Target, archaeal prefoldin subunit beta: MVELNLTPHLQEKLEQAQKLQGELEVIVAQRYQLEVSLKEVEKSLEELEKVGDDAPIYKHVGSILVRAKSKDEVKKELEEKKEMLELRIKAVQRQQELLQKKYEEIQREFAAAYGGGAVSG

Starting nanobody (both chains numbered sequentially): QVQLQESGGGLVQAGGSLRLTCALSERIFSRYDTGWFRQPPGKEREFVASLSASGLLSHYTDSVKGRFTISRDNAENTLYLQMNSLKTEDTAVYYCAASKRFISGVPEFYDYWGQGTQVTVSS

Folding the sequences together gives this model.
Amino acid sequence: MVELNLTPHLQEKLEQAQKLQGELEVIVAQRYQLEVSLKEVEKSLEELEKVGDDAPIYKHVGSILVRAKSKDEVKKELEEKKEMLELRIKAVQRQQELLQKKYEEIQREFAAAYGGGAVSG
Amino acid sequence: QVQLQESGGGLVQAGGSLRLTCALSERIFSRYDTGWFRQPPGKEREFVASLSASGLLSHYTDSVKGRFTISRDNAENTLYLQMNSLKTEDTAVYYCAASKRFISGVPEFYDYWGQGTQVTVSS
Repeated sequence: MVELNLTPHLQEKLEQAQKLQGELEVIVAQRYQLEVSLKEVEKSLEELEKVGDDAPIYKHVGSILVRAKSKDEVKKELEEKKEMLELRIKAVQRQQELLQKKYEEIQREFAAAYGGGAVSG
Repeated sequence: QVQLQESGGGLVQAGGSLRLTCALSERIFSRYDTGWFRQPPGKEREFVASLSASGLLSHYTDSVKGRFTISRDNAENTLYLQMNSLKTEDTAVYYCAASKRFISGVPEFYDYWGQGTQVTVSS
């Protein structure tokens, strides 16, 4: 509920800022989810390197475990997933940066309207 | 009724670090965007950093980017400001604040304020 006497222009900008904040929340949540997934893949690659070439390796396929054909098969799959995640993280980061700049522009408009007023006396 | 209380200020040498803490009531913590402001000697209160109620969105004034980190602890209803690589220009009274209006960084829109904690950075 808006309780201040905002000009029509500032009322529009407040609504725009609220929408941008909502969009930013979604984008940042997506980025953090991707980053968690990337860390999990990186950890898996790290642990895989410690495993001997002949050791049995199992991977989840839905609700079952399936024996992998080789260490190299698993490594290739994890590296491909890592590359995909890195690409998506970069795309989401760029989108976040664009939305953040738009939000900051609105912040500056409000700062100019309220914080930049003439000093009395 | 005290709703926000800062602590952790003090005297520190330039280049040093401090961590400011703001204890908030559960009602404010869960529903309000939060932030830190500061008032240097003889100057107006200025924006330092803000964090959305979700904890996902943060904004910083340019002069502290890369040196200060705002964060929260949901279990303790606590807001933090980690201040690294402190400069004499960072000397100020630091205030914790909370707002339901989604215009961070504009002090006129913050509904609740702490009483302030002094940070002094000596050369």

All structures and effects on binding described here were computed, and none has been tested experimentally.

## Design 1

Serine in place of Asp33, tyrosine in place of Arg101 and valine in place of Ile103, checked in silico, looked roughly neutral for binding. Arg101 had only grazed the target's N-terminus, whereas tyrosine lay against target Leu14 and Gln18. The shorter valine lost most of isoleucine's hydrophobic contact with target Leu14 and Phe110, and Ser33 made no stable contact. Gains and losses may have cancelled, and the starting sequence remained the current lead.

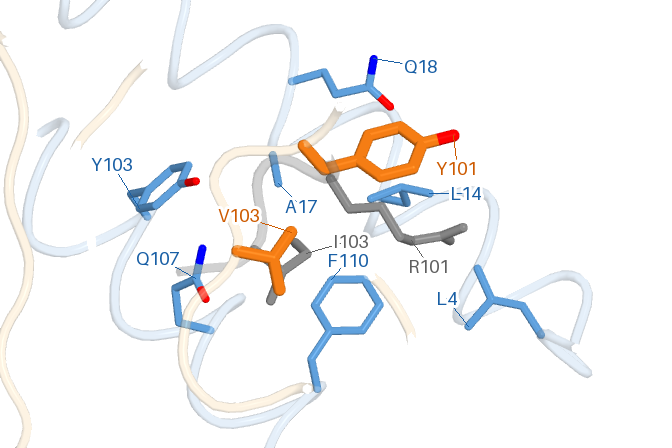
Binder Ile103Val and Arg101Tyr near target Leu14, Gln18 and Phe110, with old side chains gray, new ones orange and target residues blue. These views use one predicted model apiece and draw its polar contacts as dashes; the text goes by what most predictions agree on, which may be fewer bonds.

## Design 2

Against the current lead, arginine in place of Leu56, glutamate in place of Leu57 and tyrosine in place of Ser104 were predicted to leave a far poorer binder. It could not be placed reliably. The leucines had covered target Gln21, Leu24, Glu25, Val28 and Tyr32. Charges plausibly suited this partly hydrophobic helix face poorly, especially an acid beside target Glu25.

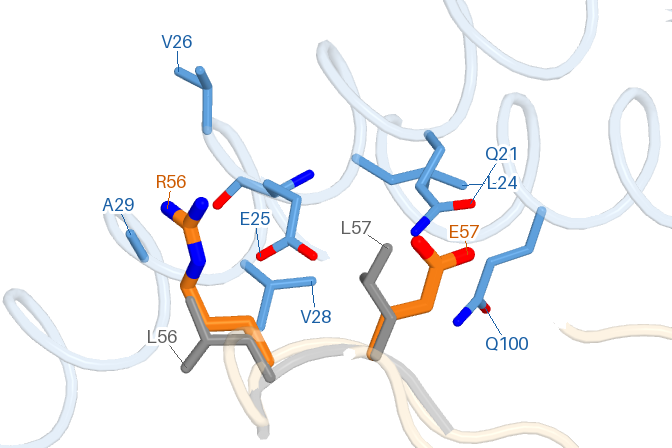
Binder Leu57Glu and Leu56Arg, laid onto the earlier pose near target Leu24, Glu25 and Val28.

## Design 3

The variant with phenylalanine in place of Ser54, lysine in place of Arg101 and threonine in place of Gly105 showed a large loss of predicted affinity. Its position on the target was uncertain. Phenylalanine could not supply Ser54's hydrogen bond to target Glu25, and threonine may have constrained the CDR3 backbone.

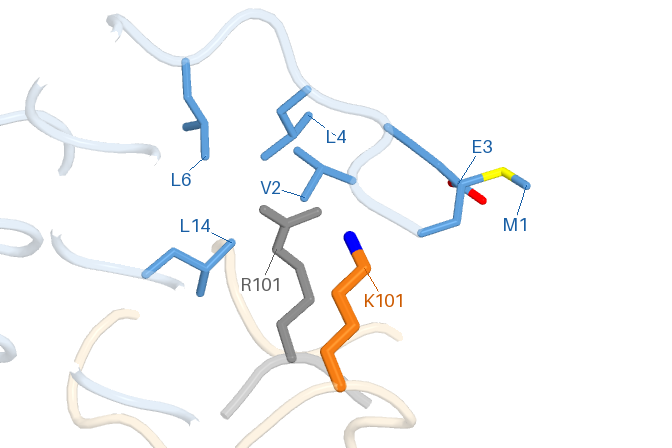
Binder Arg101Lys, laid onto the earlier pose near target Met1, Val2, Glu3 and Leu4.

## Design 4

Isoleucine in place of Leu57, aspartate in place of Arg101 and threonine in place of Glu108 were expected to leave binding about unchanged. Isoleucine kept hydrophobic contact with the helix, retaining target Leu24 and Glu25 and exchanging Gln21 for Val28. Binder positions 101 and 108 were marginal before and after, which probably explains their tolerance. The current lead was retained.

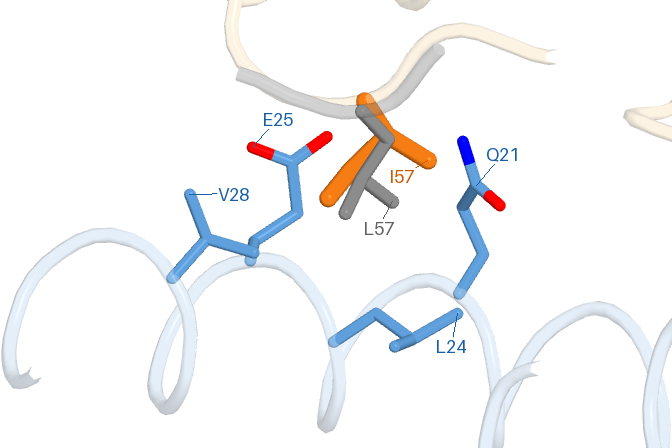
Binder Leu57Ile beside target Gln21, Leu24, Glu25 and Val28.

## Design 5

Bearing glycine in place of Leu56, tyrosine in place of Arg101 and valine in place of Ile103, the binder was predicted to bind less strongly. No dependable pose emerged. The last two substitutions had been tolerated in design 1, so suspicion fell on glycine, which removed the side chain covering target Val28 and Tyr32. The designs also differed at binder position 33, however.

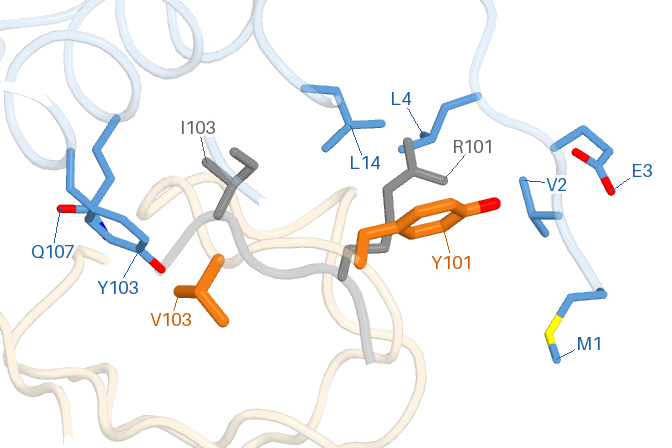
Binder Ile103Val and Arg101Tyr near target Leu4, Leu14, Tyr103 and Gln107.

## Design 6

The binder with glycine in place of Ser52, glycine in place of Arg101 and aspartate in place of Ser104 was predicted to fall far short of the current lead. Its docking was unresolved. Glycine removed the hydroxyl that had bonded to target Glu25, while aspartate put a charge where serine had hydrogen-bonded to target Tyr103 and Gln107. Either could have been costly.

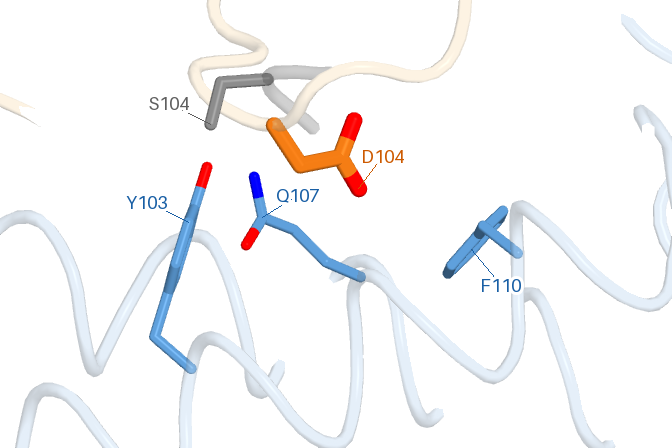
Binder Ser104Asp, laid onto the earlier pose near target Tyr103, Gln107 and Phe110.

## Design 7

Asparagine in place of Ser52, histidine in place of Leu57 and serine in place of Val106, assessed in silico, looked like a major setback for binding. The complex could not be modelled with confidence. Leu57 had rested against target Leu24, and Val106 against target Phe110 and Ala111, so polar replacements probably weakened both hydrophobic patches.

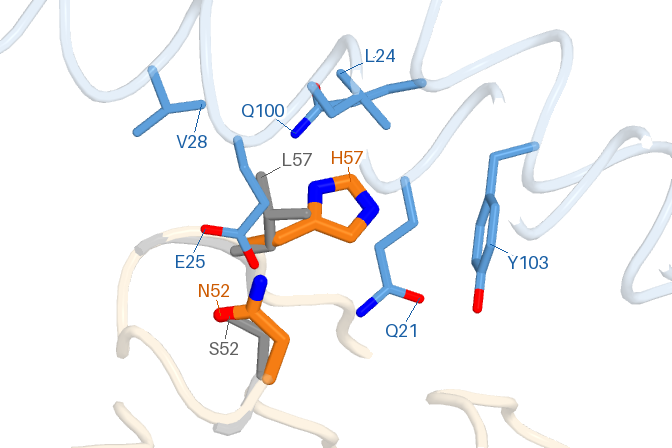
Binder Leu57His and Ser52Asn, laid onto the earlier pose near target Gln21, Leu24 and Glu25.

## Design 8

Relative to the current lead, isoleucine in place of Leu57, aspartate in place of Ser58 and tyrosine in place of Phe109 were predicted to give a poorer binder. The binding mode was uncertain. Since design 4 had accommodated Ile57, the likelier causes were the new charge near target Gln100 or the hydroxyl added to a ring that had nestled among target Leu4, Phe110 and Tyr114.

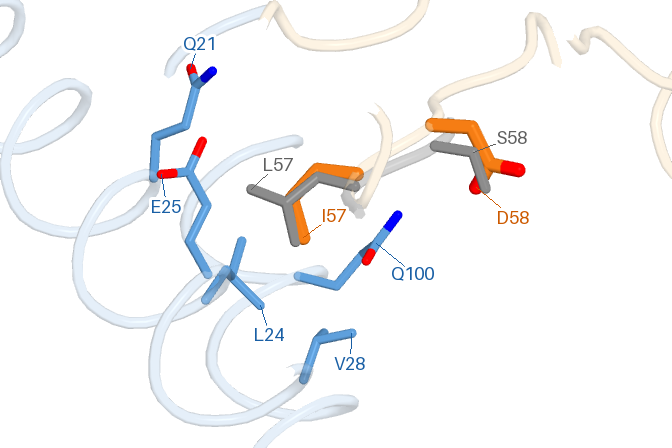
Binder Leu57Ile and Ser58Asp near target Leu24, Glu25, Val28 and Gln100.

## Design 9

The variant with serine in place of Arg31, lysine in place of Ala53 and proline in place of Ser58 gained predicted affinity and became the current lead. The contacts did not explain this: none of the new residues engaged the target consistently, and Ser58 had only brushed target Gln100. Proline may have stiffened CDR2, but no substitution was isolated.

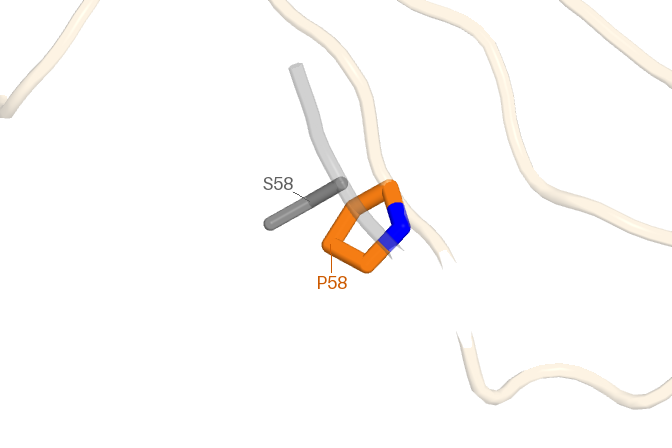
Binder Ser58Pro, with no target residue close enough to be drawn.

## Design 10

Tyrosine in place of His59, arginine in place of Phe102 and glutamine in place of Phe109 were expected to weaken binding greatly. No convincing complex was obtained. Phe102 had spanned target Leu14, Ala17, Gln18, Gln21 and Tyr103, and Phe109 had met target Leu4, Phe110 and Tyr114. Losing both rings probably stripped away much of CDR3's hydrophobic surface, although Tyr59 may have contributed to the decline.

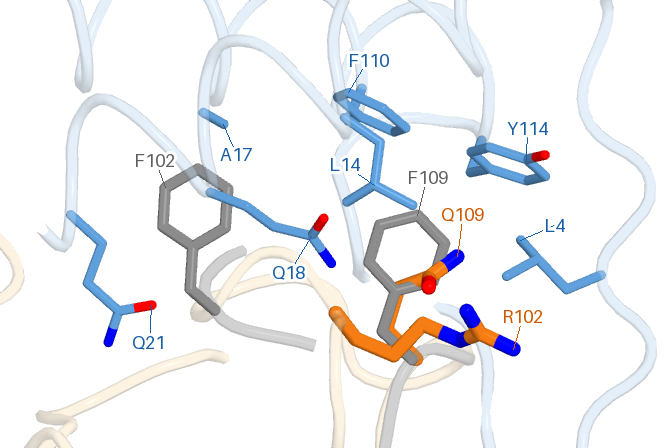
Binder Phe102Arg and Phe109Gln, laid onto the earlier pose near target Leu4, Leu14, Gln21, Phe110 and Tyr114.

## Design 11

Bearing only proline in place of Ser104, the binder was predicted to bind more strongly, and it became the current lead. Proline gave up serine's hydrogen bonds to target Tyr103 but set its ring against that tyrosine, keeping the backbone bond to target Gln107. Binder Phe47 also gained contact with Val119 in the target's C-terminal tail, and binder His59 with Val119 and Ser120. A nonpolar ring that stiffens the loop apparently suited this site better than a hydroxyl.

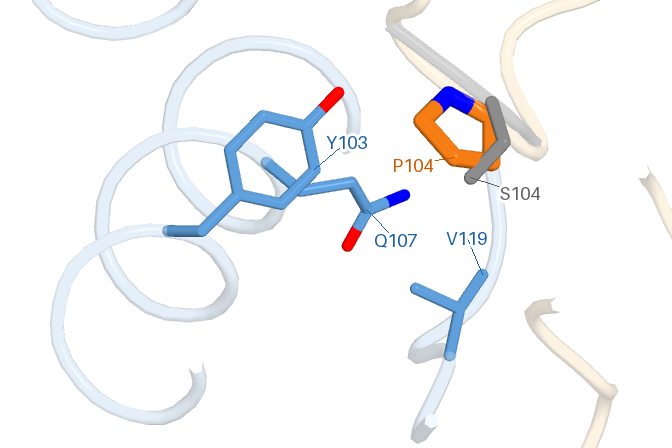
Binder Ser104Pro beside target Tyr103, Gln107 and Val119.

## Design 12

The binder with asparagine in place of Asp33 was predicted to underperform the current lead. Both side chains merely skimmed target Gln21, but the hydrogen bond from binder Ser52 to target Glu25 disappeared. The cost therefore seemed indirect, perhaps through the positioning of CDR2.

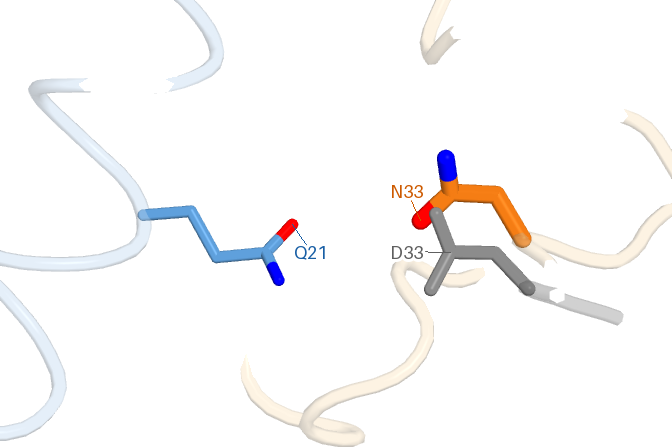
Binder Asp33Asn beside target Gln21.

## Design 13

Glutamine in place of Asp33, phenylalanine in place of Lys100 and glycine in place of Asp111, examined in silico, looked markedly unfavorable for binding. Gln33 stayed at the fringe of target Gln21, and the other two positions had no lasting target contact before or after. The contacts offered no explanation, though the CDR3 conformation may have been disturbed.

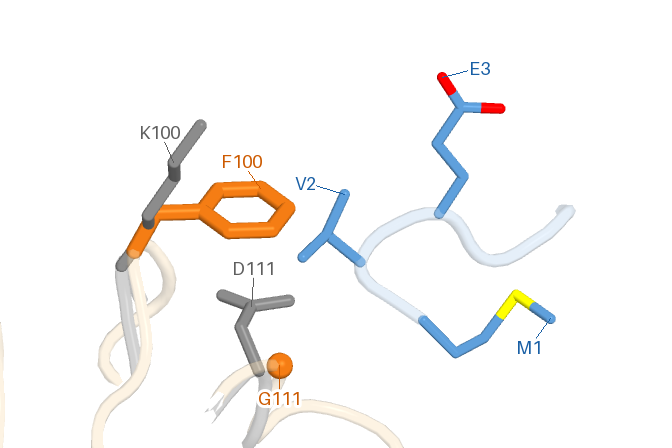
Binder Asp111Gly and Lys100Phe near target Met1, Val2 and Glu3.

## Design 14

Against the current lead, tryptophan in place of Pro58, threonine in place of Glu108 and valine in place of Phe109 were predicted to leave a much weaker binder. Its placement was unreliable. Valine was probably too small to replace the ring against target Leu4 and Phe110, and tryptophan may have crowded the target's tail. Thr108 had been tolerated in design 4, but Glu108 had since come to rest against target Leu4 and Tyr114.

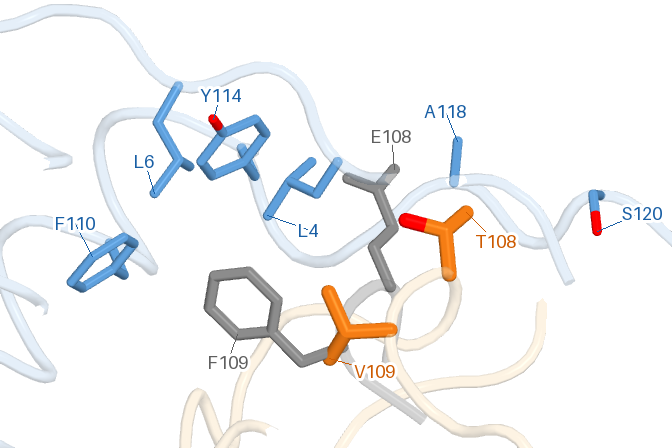
Binder Phe109Val and Glu108Thr near target Leu4, Phe110 and Tyr114.

## Design 15

The variant with asparagine in place of Asp33, glutamine in place of Ser99 and tyrosine in place of Arg101 rose in predicted affinity and became the current lead. Arginine had scarcely reached target Leu14, whereas tyrosine's ring lay against target Leu4, Leu14 and Gln18. New hydrogen bonds joined binder Asp62 to target Ser120 and binder Asp111 to the backbone of target Val2.

Binder Ser52 again lost its bond to target Glu25, Asn33 had been unfavorable alone, and Gln99 made no persistent contact. Tyr101 was thus the most plausible contributor, but it was not isolated and had brought no net gain in designs 1 and 5.

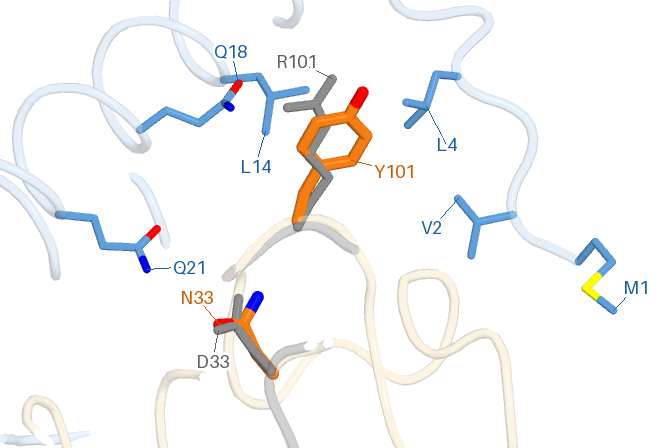
Binder Arg101Tyr and Asp33Asn near target Leu4, Leu14, Gln18 and Gln21.

## Design 16

Glycine in place of Leu56, valine in place of Ile103 and serine in place of Pro104 were expected to weaken binding sharply. Glycine gave up most of leucine's contact with target Glu25 and Val28, and valine kept target Phe110 but lost Leu14. Serine restored hydrogen bonds to target Tyr103 while reversing the favorable substitution of design 11, and binder His59 and Lys65 lost contacts with the target's tail. The added polar bonds apparently could not offset these losses.

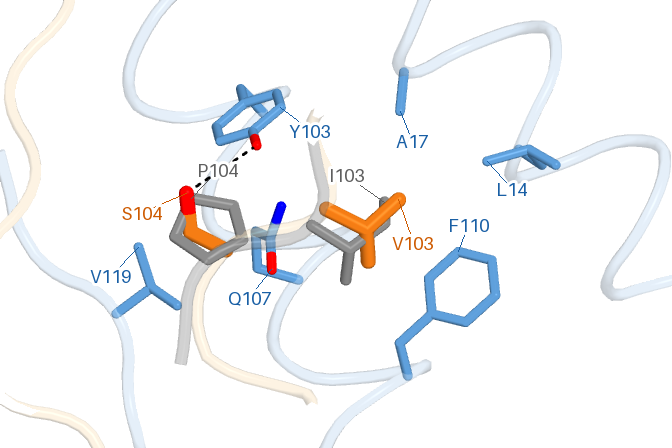
Binder Pro104Ser and Ile103Val near target Leu14, Tyr103, Gln107 and Phe110.

## Design 17

Bearing asparagine in place of His59, serine in place of Ile103 and threonine in place of Pro104, the binder was predicted to bind less strongly. The pose shifted. Asn59 lost histidine's hydrogen bond to target Gln100 and its contacts with target Tyr103 and the tail. Ser103 traded hydrophobic contact for backbone bonds to target Gln21 and Tyr103, and Thr104 only grazed target Gln107. Binder Tyr60, Asp62 and Lys65 all released target Ser120, probably outweighing a recovered bond from binder Ser52 to target Glu25.

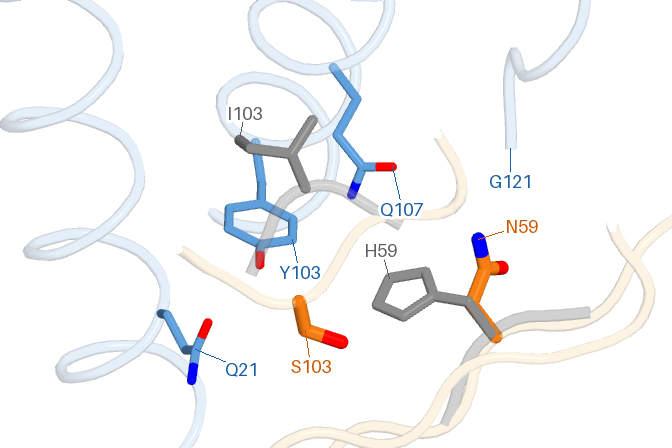
Binder Ile103Ser and His59Asn near target Gln21, Tyr103 and Gln107, with the old binder laid onto the new pose.

## Final design and target preferences

Design 15 was the best overall: QVQLQESGGGLVQAGGSLRLTCALSERIFSSYNTGWFRQPPGKEREFVASLSKSGLLPHYTDSVKGRFTISRDNAENTLYLQMNSLKTEDTAVYYCAAQKYFIPGVPEFYDYWGQGTQVTVSS

It carried Ser31, Asn33, Lys53, Pro58, Gln99, Tyr101 and Pro104. It was predicted to bind far better than the starting nanobody, with moderate confidence in the modelled interface.

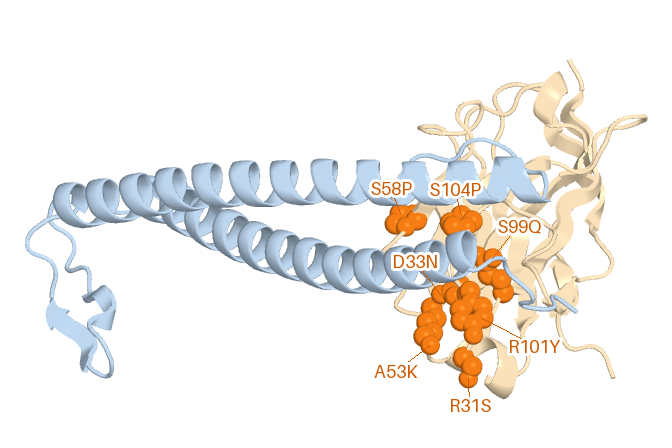
The final complex, with the target pale blue, the binder pale orange and side chains that differ from the start as orange spheres.

The predictions favored a largely hydrophobic CDR3 against target Leu4, Leu14, Tyr103, Phe110 and Tyr114. This meant aromatic rings at binder positions 102 and 109, and probably 101, with isoleucine at 103 and valine at 106. Proline at 104, against target Tyr103, was the only gain traced to a single substitution.

In CDR2, the predictions favored leucine at 56 and leucine or isoleucine at 57 over target Leu24, Glu25 and Val28, with Ser54 hydrogen-bonding to target Glu25. Binder His59 linked target Gln100 and Tyr103 to the tail, which framework residues Phe47, Tyr60, Asp62 and Lys65 also held.

Designs that put much smaller, polar or charged side chains at the hydrophobic positions were predicted to bind worse, even when they gained hydrogen bonds. Most such substitutions came in groups, so the case for avoiding them is stronger collectively than at any one position.